Ranking variants of a minibinder against a bacterial MaoC family dehydratase

The starting design is an 80-residue minibinder for a bacterial MaoC family dehydratase, and modelling finds no reliable way to seat it on that target. All structures and outcomes here are computed, not measured.

Target sequence: MTESSLGVKVGDRAEFEKAVSAEDIALFAQVTGDTNPLHHDADYAAKTRFGQCIAHGMLSAGFISAALGTKLAPSCCVVYLSQNLRFLRPVKIGDTIKAVAEVKGIEPEKRMATIETDCFNQNGEAVVKGEAVVLLDPVT

Starting binder sequence: GPRLRAYAISSRRRQGHGLWEYYAIERAEDPSSPLRLFVFVSRGSRSLTLRKRYPPDADLDAIKRDAEAARDALAAELLR

Modelled complex:
Amino acid sequence: MTESSLGVKVGDRAEFEKAVSAEDIALFAQVTGDTNPLHHDADYAAKTRFGQCIAHGMLSAGFISAALGTKLAPSCCVVYLSQNLRFLRPVKIGDTIKAVAEVKGIEPEKRMATIETDCFNQNGEAVVKGEAVVLLDPVT
Amino acid sequence: GPRLRAYAISSRRRQGHGLWEYYAIERAEDPSSPLRLFVFVSRGSRSLTLRKRYPPDADLDAIKRDAEAARDALAAELLR
Repeated sequence: MTESSLGVKVGDRAEFEKAVSAEDIALFAQVTGDTNPLHHDADYAAKTRFGQCIAHGMLSAGFISAALGTKLAPSCCVVYLSQNLRFLRPVKIGDTIKAVAEVKGIEPEKRMATIETDCFNQNGEAVVKGEAVVLLDPVT
Repeated sequence: GPRLRAYAISSRRRQGHGLWEYYAIERAEDPSSPLRLFVFVSRGSRSLTLRKRYPPDADLDAIKRDAEAARDALAAELLR
């Protein structure tokens, strides 16, 4: 297998961008069970160091999965093998978050890619930094 | 892309019933966009939702009253 046969190469980049809504937060809390009041209870959040509701860090990081699974390698099924994450800044309700995936390495014989996976807010500030390893499984 | 603004968020957990009751009123920052009401009530793995749209200049207090009525109706349905 070569890089060209997998449809990706080092330096390839994909993005996914979305405004984080209060609805998104409620649905994420329901589907994951993470009903921590910091994310949805304004009175509770006002008493915290954040002063207001913030999105789940994992909700924002989930946009990385969208970039990987729907944008990066259209000729492949992209299968997550690992993901590390650092959460650097809070995401406020209404912020627009852009996940950026950039291929840093490919092991073609293993069909594996190492991907830098970061999220930025509308001010260009990093809110998440991370790295994924994925399997690139071609689809006929 | 355009930001989204939350005009109201209400979240309430009713002890003894296992209910989470929630509504949000939001709009894109484009002032011509509709106001959007999202109402969500859950009990364990069951949930009910309601979504409504209103003119961009609708009275927020009226929407809040609609939201509270819908929330209470959905909660009653889940408690049956």

Each mutant is compared with the parent sequence, the best design up to that point. Mutations are always in the binder, and target residues are labelled as such.

1. Y22F+F40Q removes a hydroxyl on strand 2 and exchanges a ring for an amide on strand 3, at positions whose contacts cannot yet be assigned. The mutant ranks better and becomes the parent sequence. F22 rests against target A22, A26 and H40, while Q40 touches target A26 and hydrogen-bonds to its backbone. A plain phenyl ring plausibly suits these small helical alanines, but neither mutation can be credited alone.

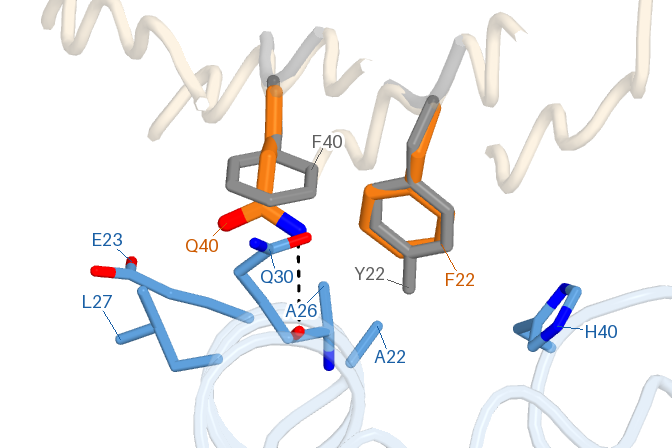
Y22F+F40Q beside target A22, A26 and H40, with old side chains gray, new ones orange and target residues blue. These views use one predicted model apiece and draw its polar contacts as dashes; the text follows the consensus of the predictions, so the two can differ.

2. R46Q neutralizes a strand 4 arginine that only grazes target Q30. The mutation is predicted to be tolerated, with no gain, so the parent sequence stays. Glutamine makes the same faint contact, suggesting that the positive charge contributes little.

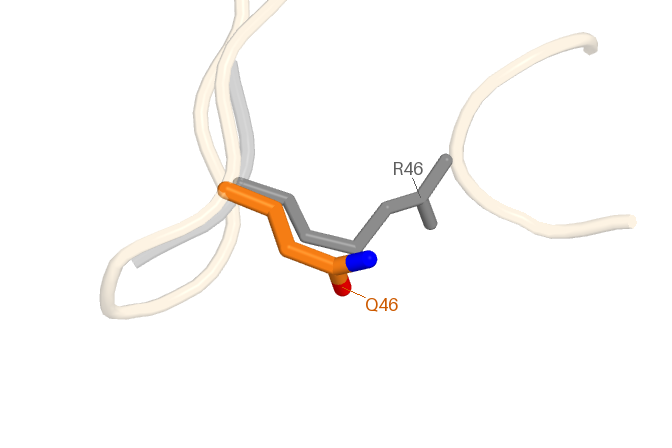
R46Q, with no target residue near enough to draw.

3. Q40Y puts a large ring in place of the amide that hydrogen-bonds to the backbone of target A26. The modelled interface deteriorates sharply. The binder no longer has a dependable placement, perhaps because tyrosine is too bulky to fit against the target helix.

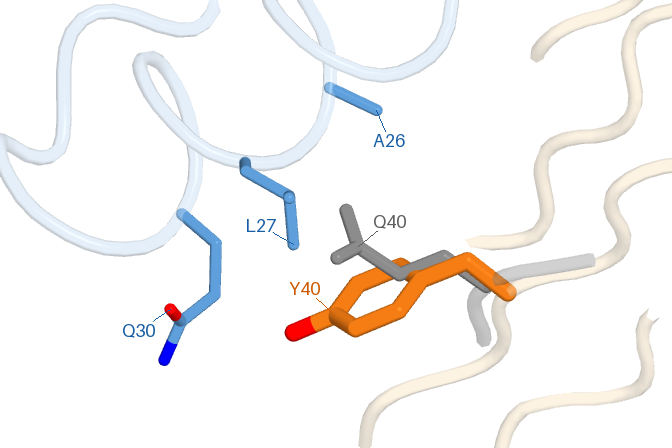
Q40Y near target A26, L27 and Q30.

4. R3K+F22V alters a loop arginine touching target Q122 and the ring that covers target A22, A26 and H40. This is a far poorer predicted binder, and its position on the target is uncertain. Valine may be too short to fill the ring's space, although the lysine could also be responsible.

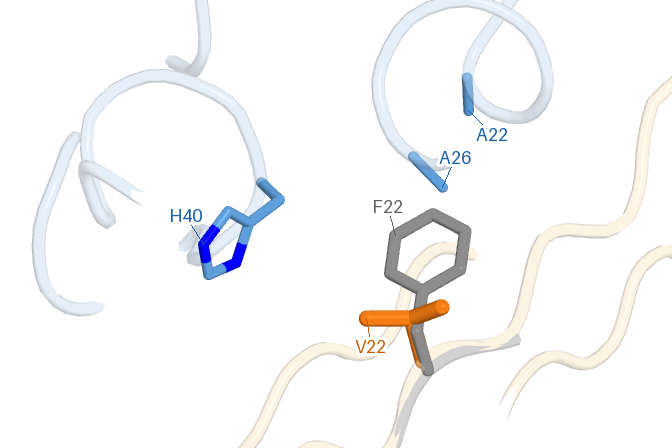
F22V, laid onto the parent's pose, with target A22, A26 and H40.

5. E26W+R46D changes the arginine that brushes target Q30 and a strand 2 glutamate. E26 lies against target S21 and A22 and hydrogen-bonds to the backbone of target A22 and E23. The pair is predicted to be severely damaging, and no trustworthy complex emerges. Backbone NH groups at the start of a helix welcome a carboxylate, so losing this cap is a likely cause, though the pair does not isolate it.

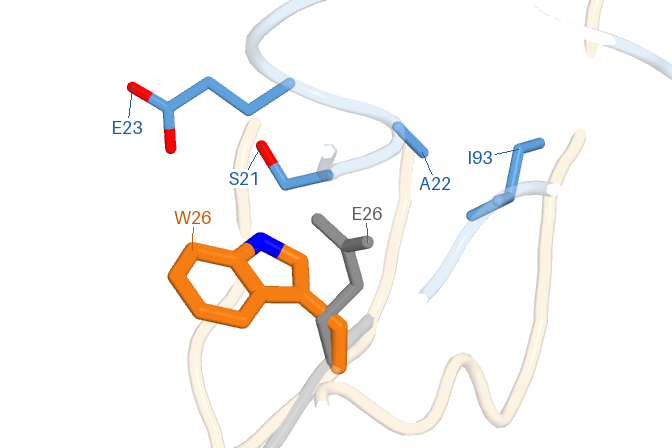
E26W, laid onto the parent's pose, with target S21, A22, E23 and I93.

6. A24L enlarges a strand 2 alanine in marginal contact with target A22. The mutant ranks far worse and cannot be docked with confidence. Lying between binder F22 and E26, this position probably has to stay small to let the target helix approach.

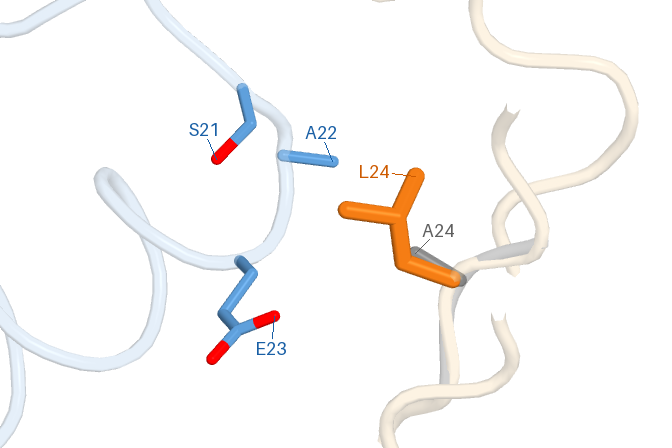
A24L, laid onto the parent's pose, with target S21, A22 and E23.

7. E26S substitutes a short polar side chain for the glutamate bonded to the backbone of target A22 and E23. It is predicted to impair binding greatly, leaving the binding mode unresolved. Serine can form hydrogen bonds, but presumably lacks the reach and charge to cap the helix.

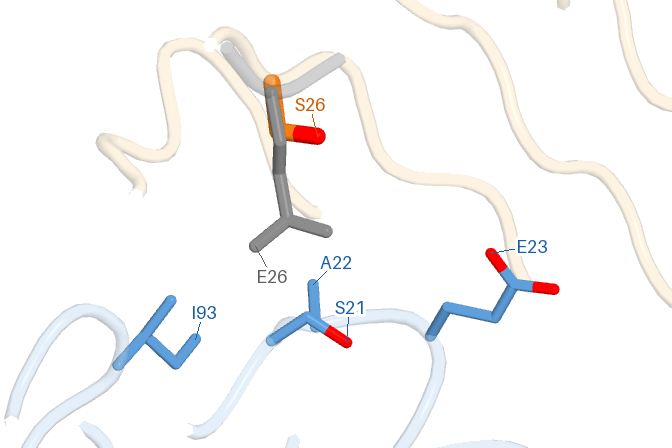
E26S with target S21, A22, E23 and I93.

8. L4F+F38W enlarges two hydrophobic residues: L4 on strand 1, which meets target A19 and S21, and F38 on strand 3, which meets target E23 and L27. The modelled interface deteriorates badly, with no settled arrangement to inspect. Either larger ring might crowd the target, and their effects cannot be separated.

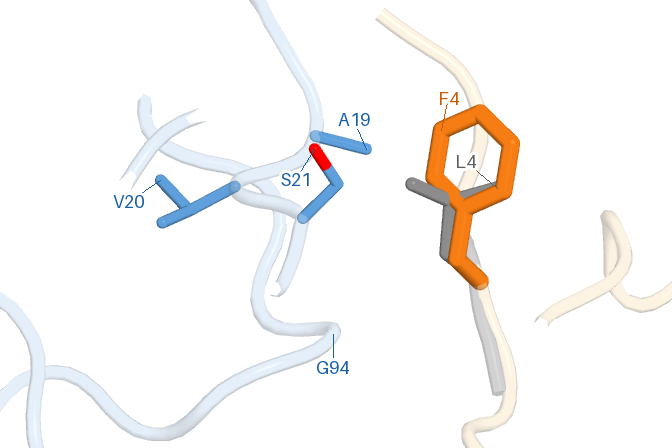
L4F, laid onto the parent's pose, with target A19, V20, S21 and G94.

9. L4W+E21Q replaces the leucine on target A19 and S21 and neutralizes a strand 2 glutamate that has no consistent target contact. The result is a much poorer predicted binder that lacks a reliable placement. The parent's contacts do not reveal whether the added bulk, the lost charge or their combination is responsible.

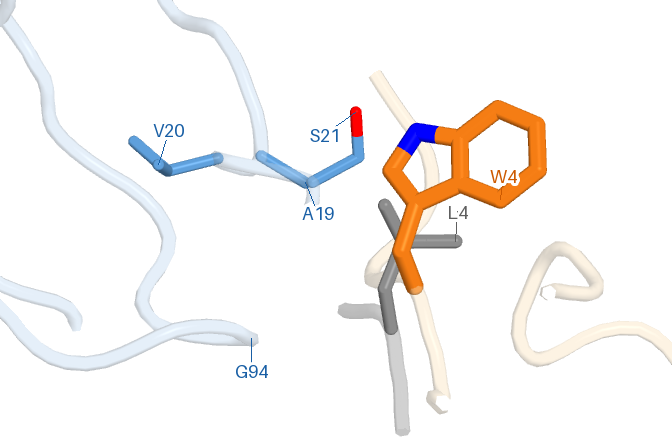
L4W with target A19, V20, S21 and G94.

10. R46E reverses the charge of the arginine at the edge of target Q30. The mutant ranks about level with the parent sequence, which is retained. Glutamate also just skims target Q30. With positive, neutral and negative side chains faring alike, position 46 appears peripheral.

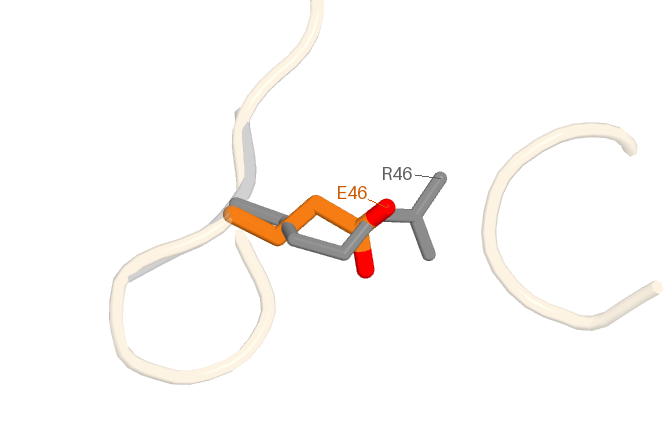
R46E, with no target residue close enough to show.

11. Q40L trades the amide bonded to the backbone of target A26 for a hydrophobic side chain of similar size. The modelled interface improves, and this mutant is the new parent sequence. L40 leans on target Q30, while the bond to target A26 disappears, as does one from the binder's G44 backbone to target Q30. Nonpolar packing apparently outweighs these hydrogen bonds, perhaps because leucine costs less to remove from water.

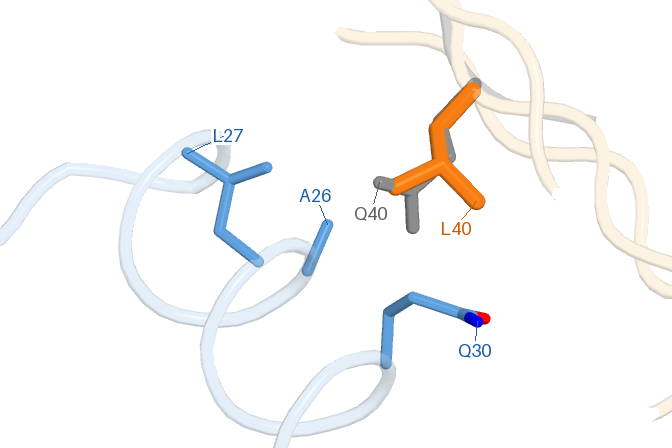
Q40L near target A26, L27 and Q30.

12. R51E reverses the charge of a strand 4 arginine that forms a salt bridge with target E23. The mutation is predicted to impair binding. E51 places a negative charge close to target E23, so attraction has probably become repulsion. Unlike position 46, this site has a charged partner.

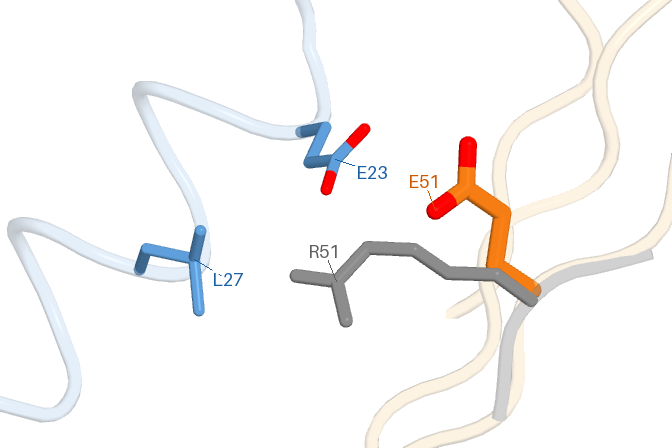
R51E with target E23 and L27.

13. G1T adds a side chain to the binder's first residue, which lightly touches target Q122. The ranking is essentially unchanged, and glycine stays. T1 hydrogen-bonds to target E17 and, through its backbone, to target T96, and it lies against both as well as target K18 and A19. The contacts do not explain the lack of gain, though ordering a flexible terminus may carry a cost.

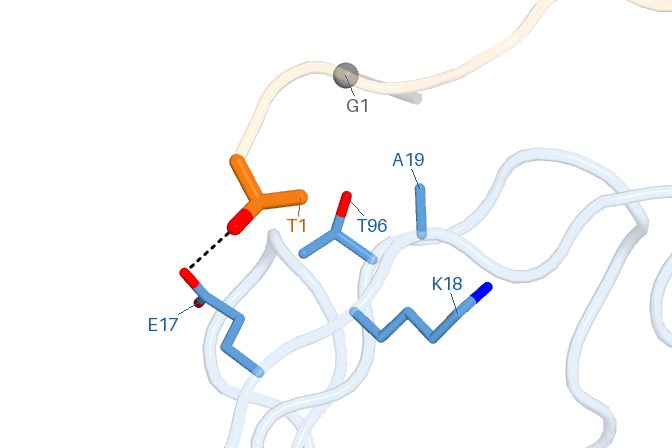
G1T, with the old binder laid onto the new pose, beside target E17, K18, A19 and T96.

14. E26F puts a phenyl ring where glutamate accepts hydrogen bonds from the backbone of target A22 and E23. This is predicted to be highly damaging, and the binder loses its defined seat. Phenylalanine cannot replace those bonds, and may also shield the backbone from water.

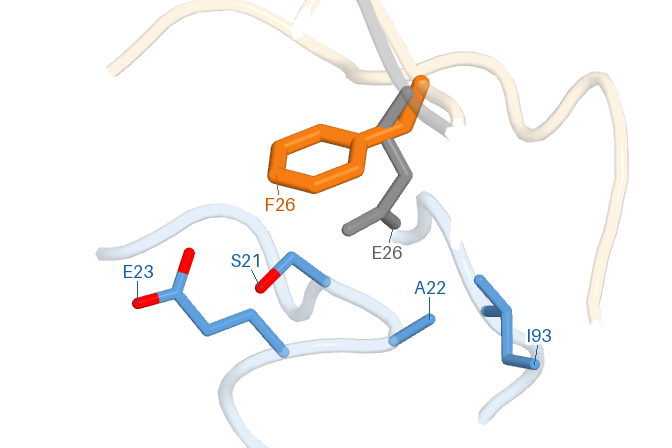
E26F with target S21, A22, E23 and I93.

15. E26R replaces the same helix-capping glutamate with a long, positive side chain. The mutant ranks far worse, with no credible docking. Arginine is a hydrogen-bond donor facing other donors at the positive end of the helix dipole, which likely makes it a poor match.

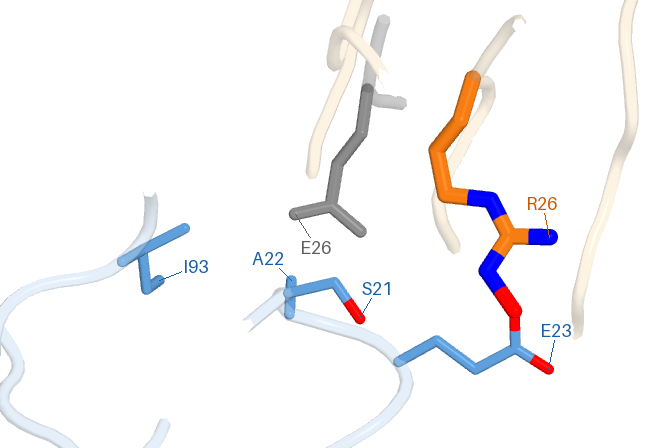
E26R with target S21, A22, E23 and I93.

16. S47A removes the hydroxyl from a strand 4 serine resting on target Q30. The change is predicted to be tolerated, without benefit, and is not carried forward. Alanine keeps the contact, so the hydroxyl seems dispensable.

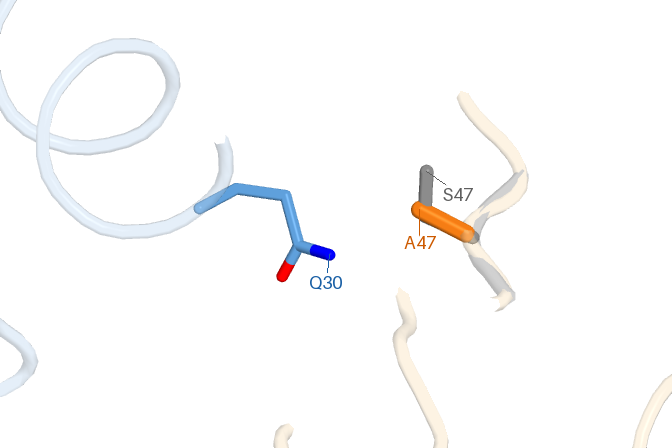
S47A beside target Q30.

17. S47V gives that same neighbour of target Q30 a branched, nonpolar side chain. The modelled interface neither improves nor deteriorates appreciably, and serine remains. Valine still meets target Q30, while binder W20 loses its contact with target T35. The site appears to accept several small side chains.

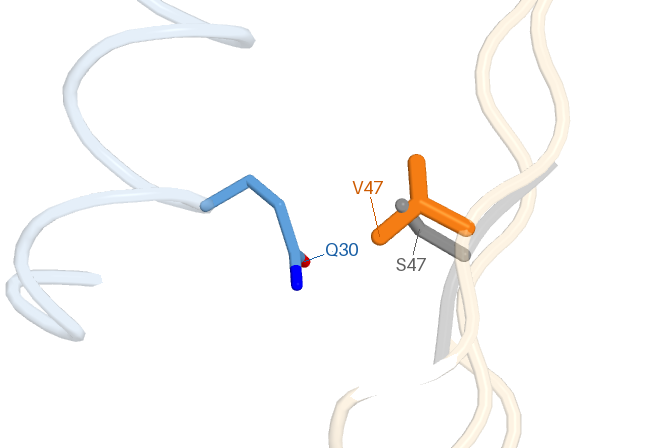
S47V beside target Q30.

18. P2H+L40T changes a loop proline touching target G94 and the leucine on target Q30. Together they are predicted to impair binding severely, and the complex becomes too uncertain to read. Short, polar threonine may fail to reproduce leucine's packing, or removing proline may loosen the loop.

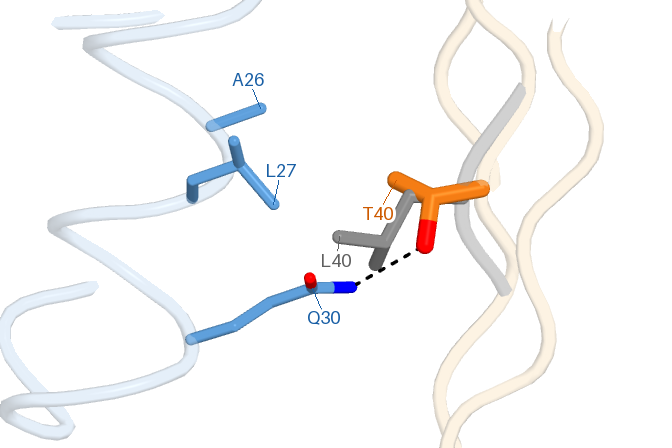
L40T near target A26, L27 and Q30.

19. L4W, on its own, replaces a leucine that in the current parent sequence contacts only target S21. It is predicted to be advantageous and is kept. W4 spans target A19 and S21, suggesting that the broad indole covers this surface more fully. The loss in mutant 9 may therefore stem from E21Q, but that mutant also carried Q40, so the comparison is not clean.

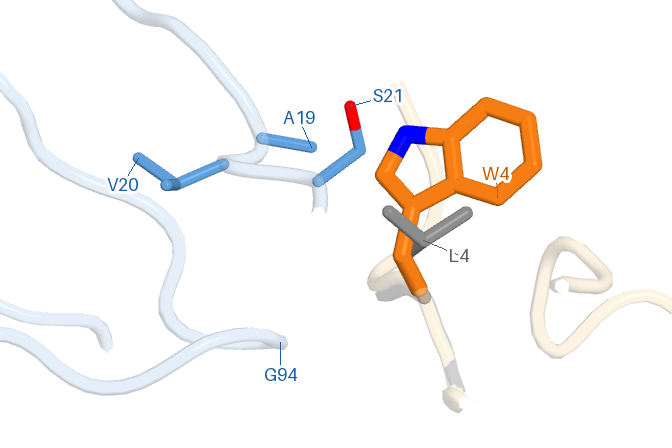
L4W with target A19, V20, S21 and G94.

The best design overall is mutant 19, which differs from the start by L4W+Y22F+F40L. It ranks far better than the start and has a confidently predicted interface.

Final binder sequence: GPRWRAYAISSRRRQGHGLWEFYAIERAEDPSSPLRLFVLVSRGSRSLTLRKRYPPDADLDAIKRDAEAARDALAAELLR

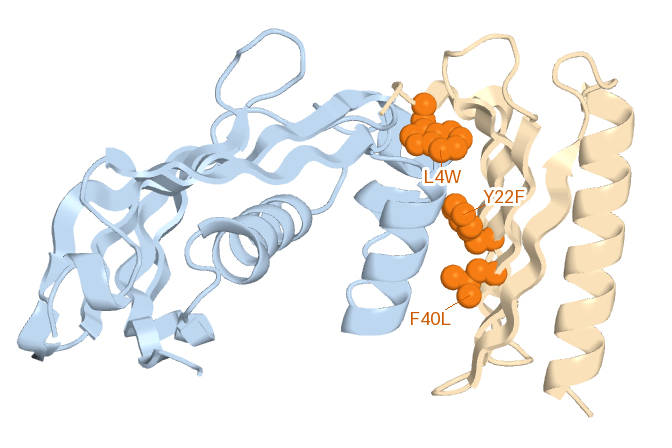
The final complex, with the target pale blue, the binder pale orange and side chains that differ from the start as orange spheres.

The predictions favor a binder that lays its strands across the target helix running from A22 to Q30. Binder position 26 calls for glutamate to cap the backbone of target A22 and E23, since serine, phenylalanine and arginine each rank far worse. Hydrophobic residues cover the surrounding surface: F22 on target A22, A26 and H40, F38 on target E23 and L27, a medium-sized L40 on target Q30, and a broad W4 on target A19 and S21. Position 51 is best kept positive, facing target E23.

Other contacts in the final model were not tested individually. Binder W20 covers target A26, A29, Q30, T35 and H40, and binder R3 forms a salt bridge with target D95. Binder S11, R13 and S42 hydrogen-bond to target H40, T35 and Q30, respectively.

The predictions argue against bulk at binder position 24, tyrosine at 40 and a negative charge at 51. Shrinking F22, enlarging F38 and neutralizing E21 in the binder are also suspect, though each was tried only in a pair. Binder positions 1, 46 and 47 accept the single mutations tried but offer no predicted gain.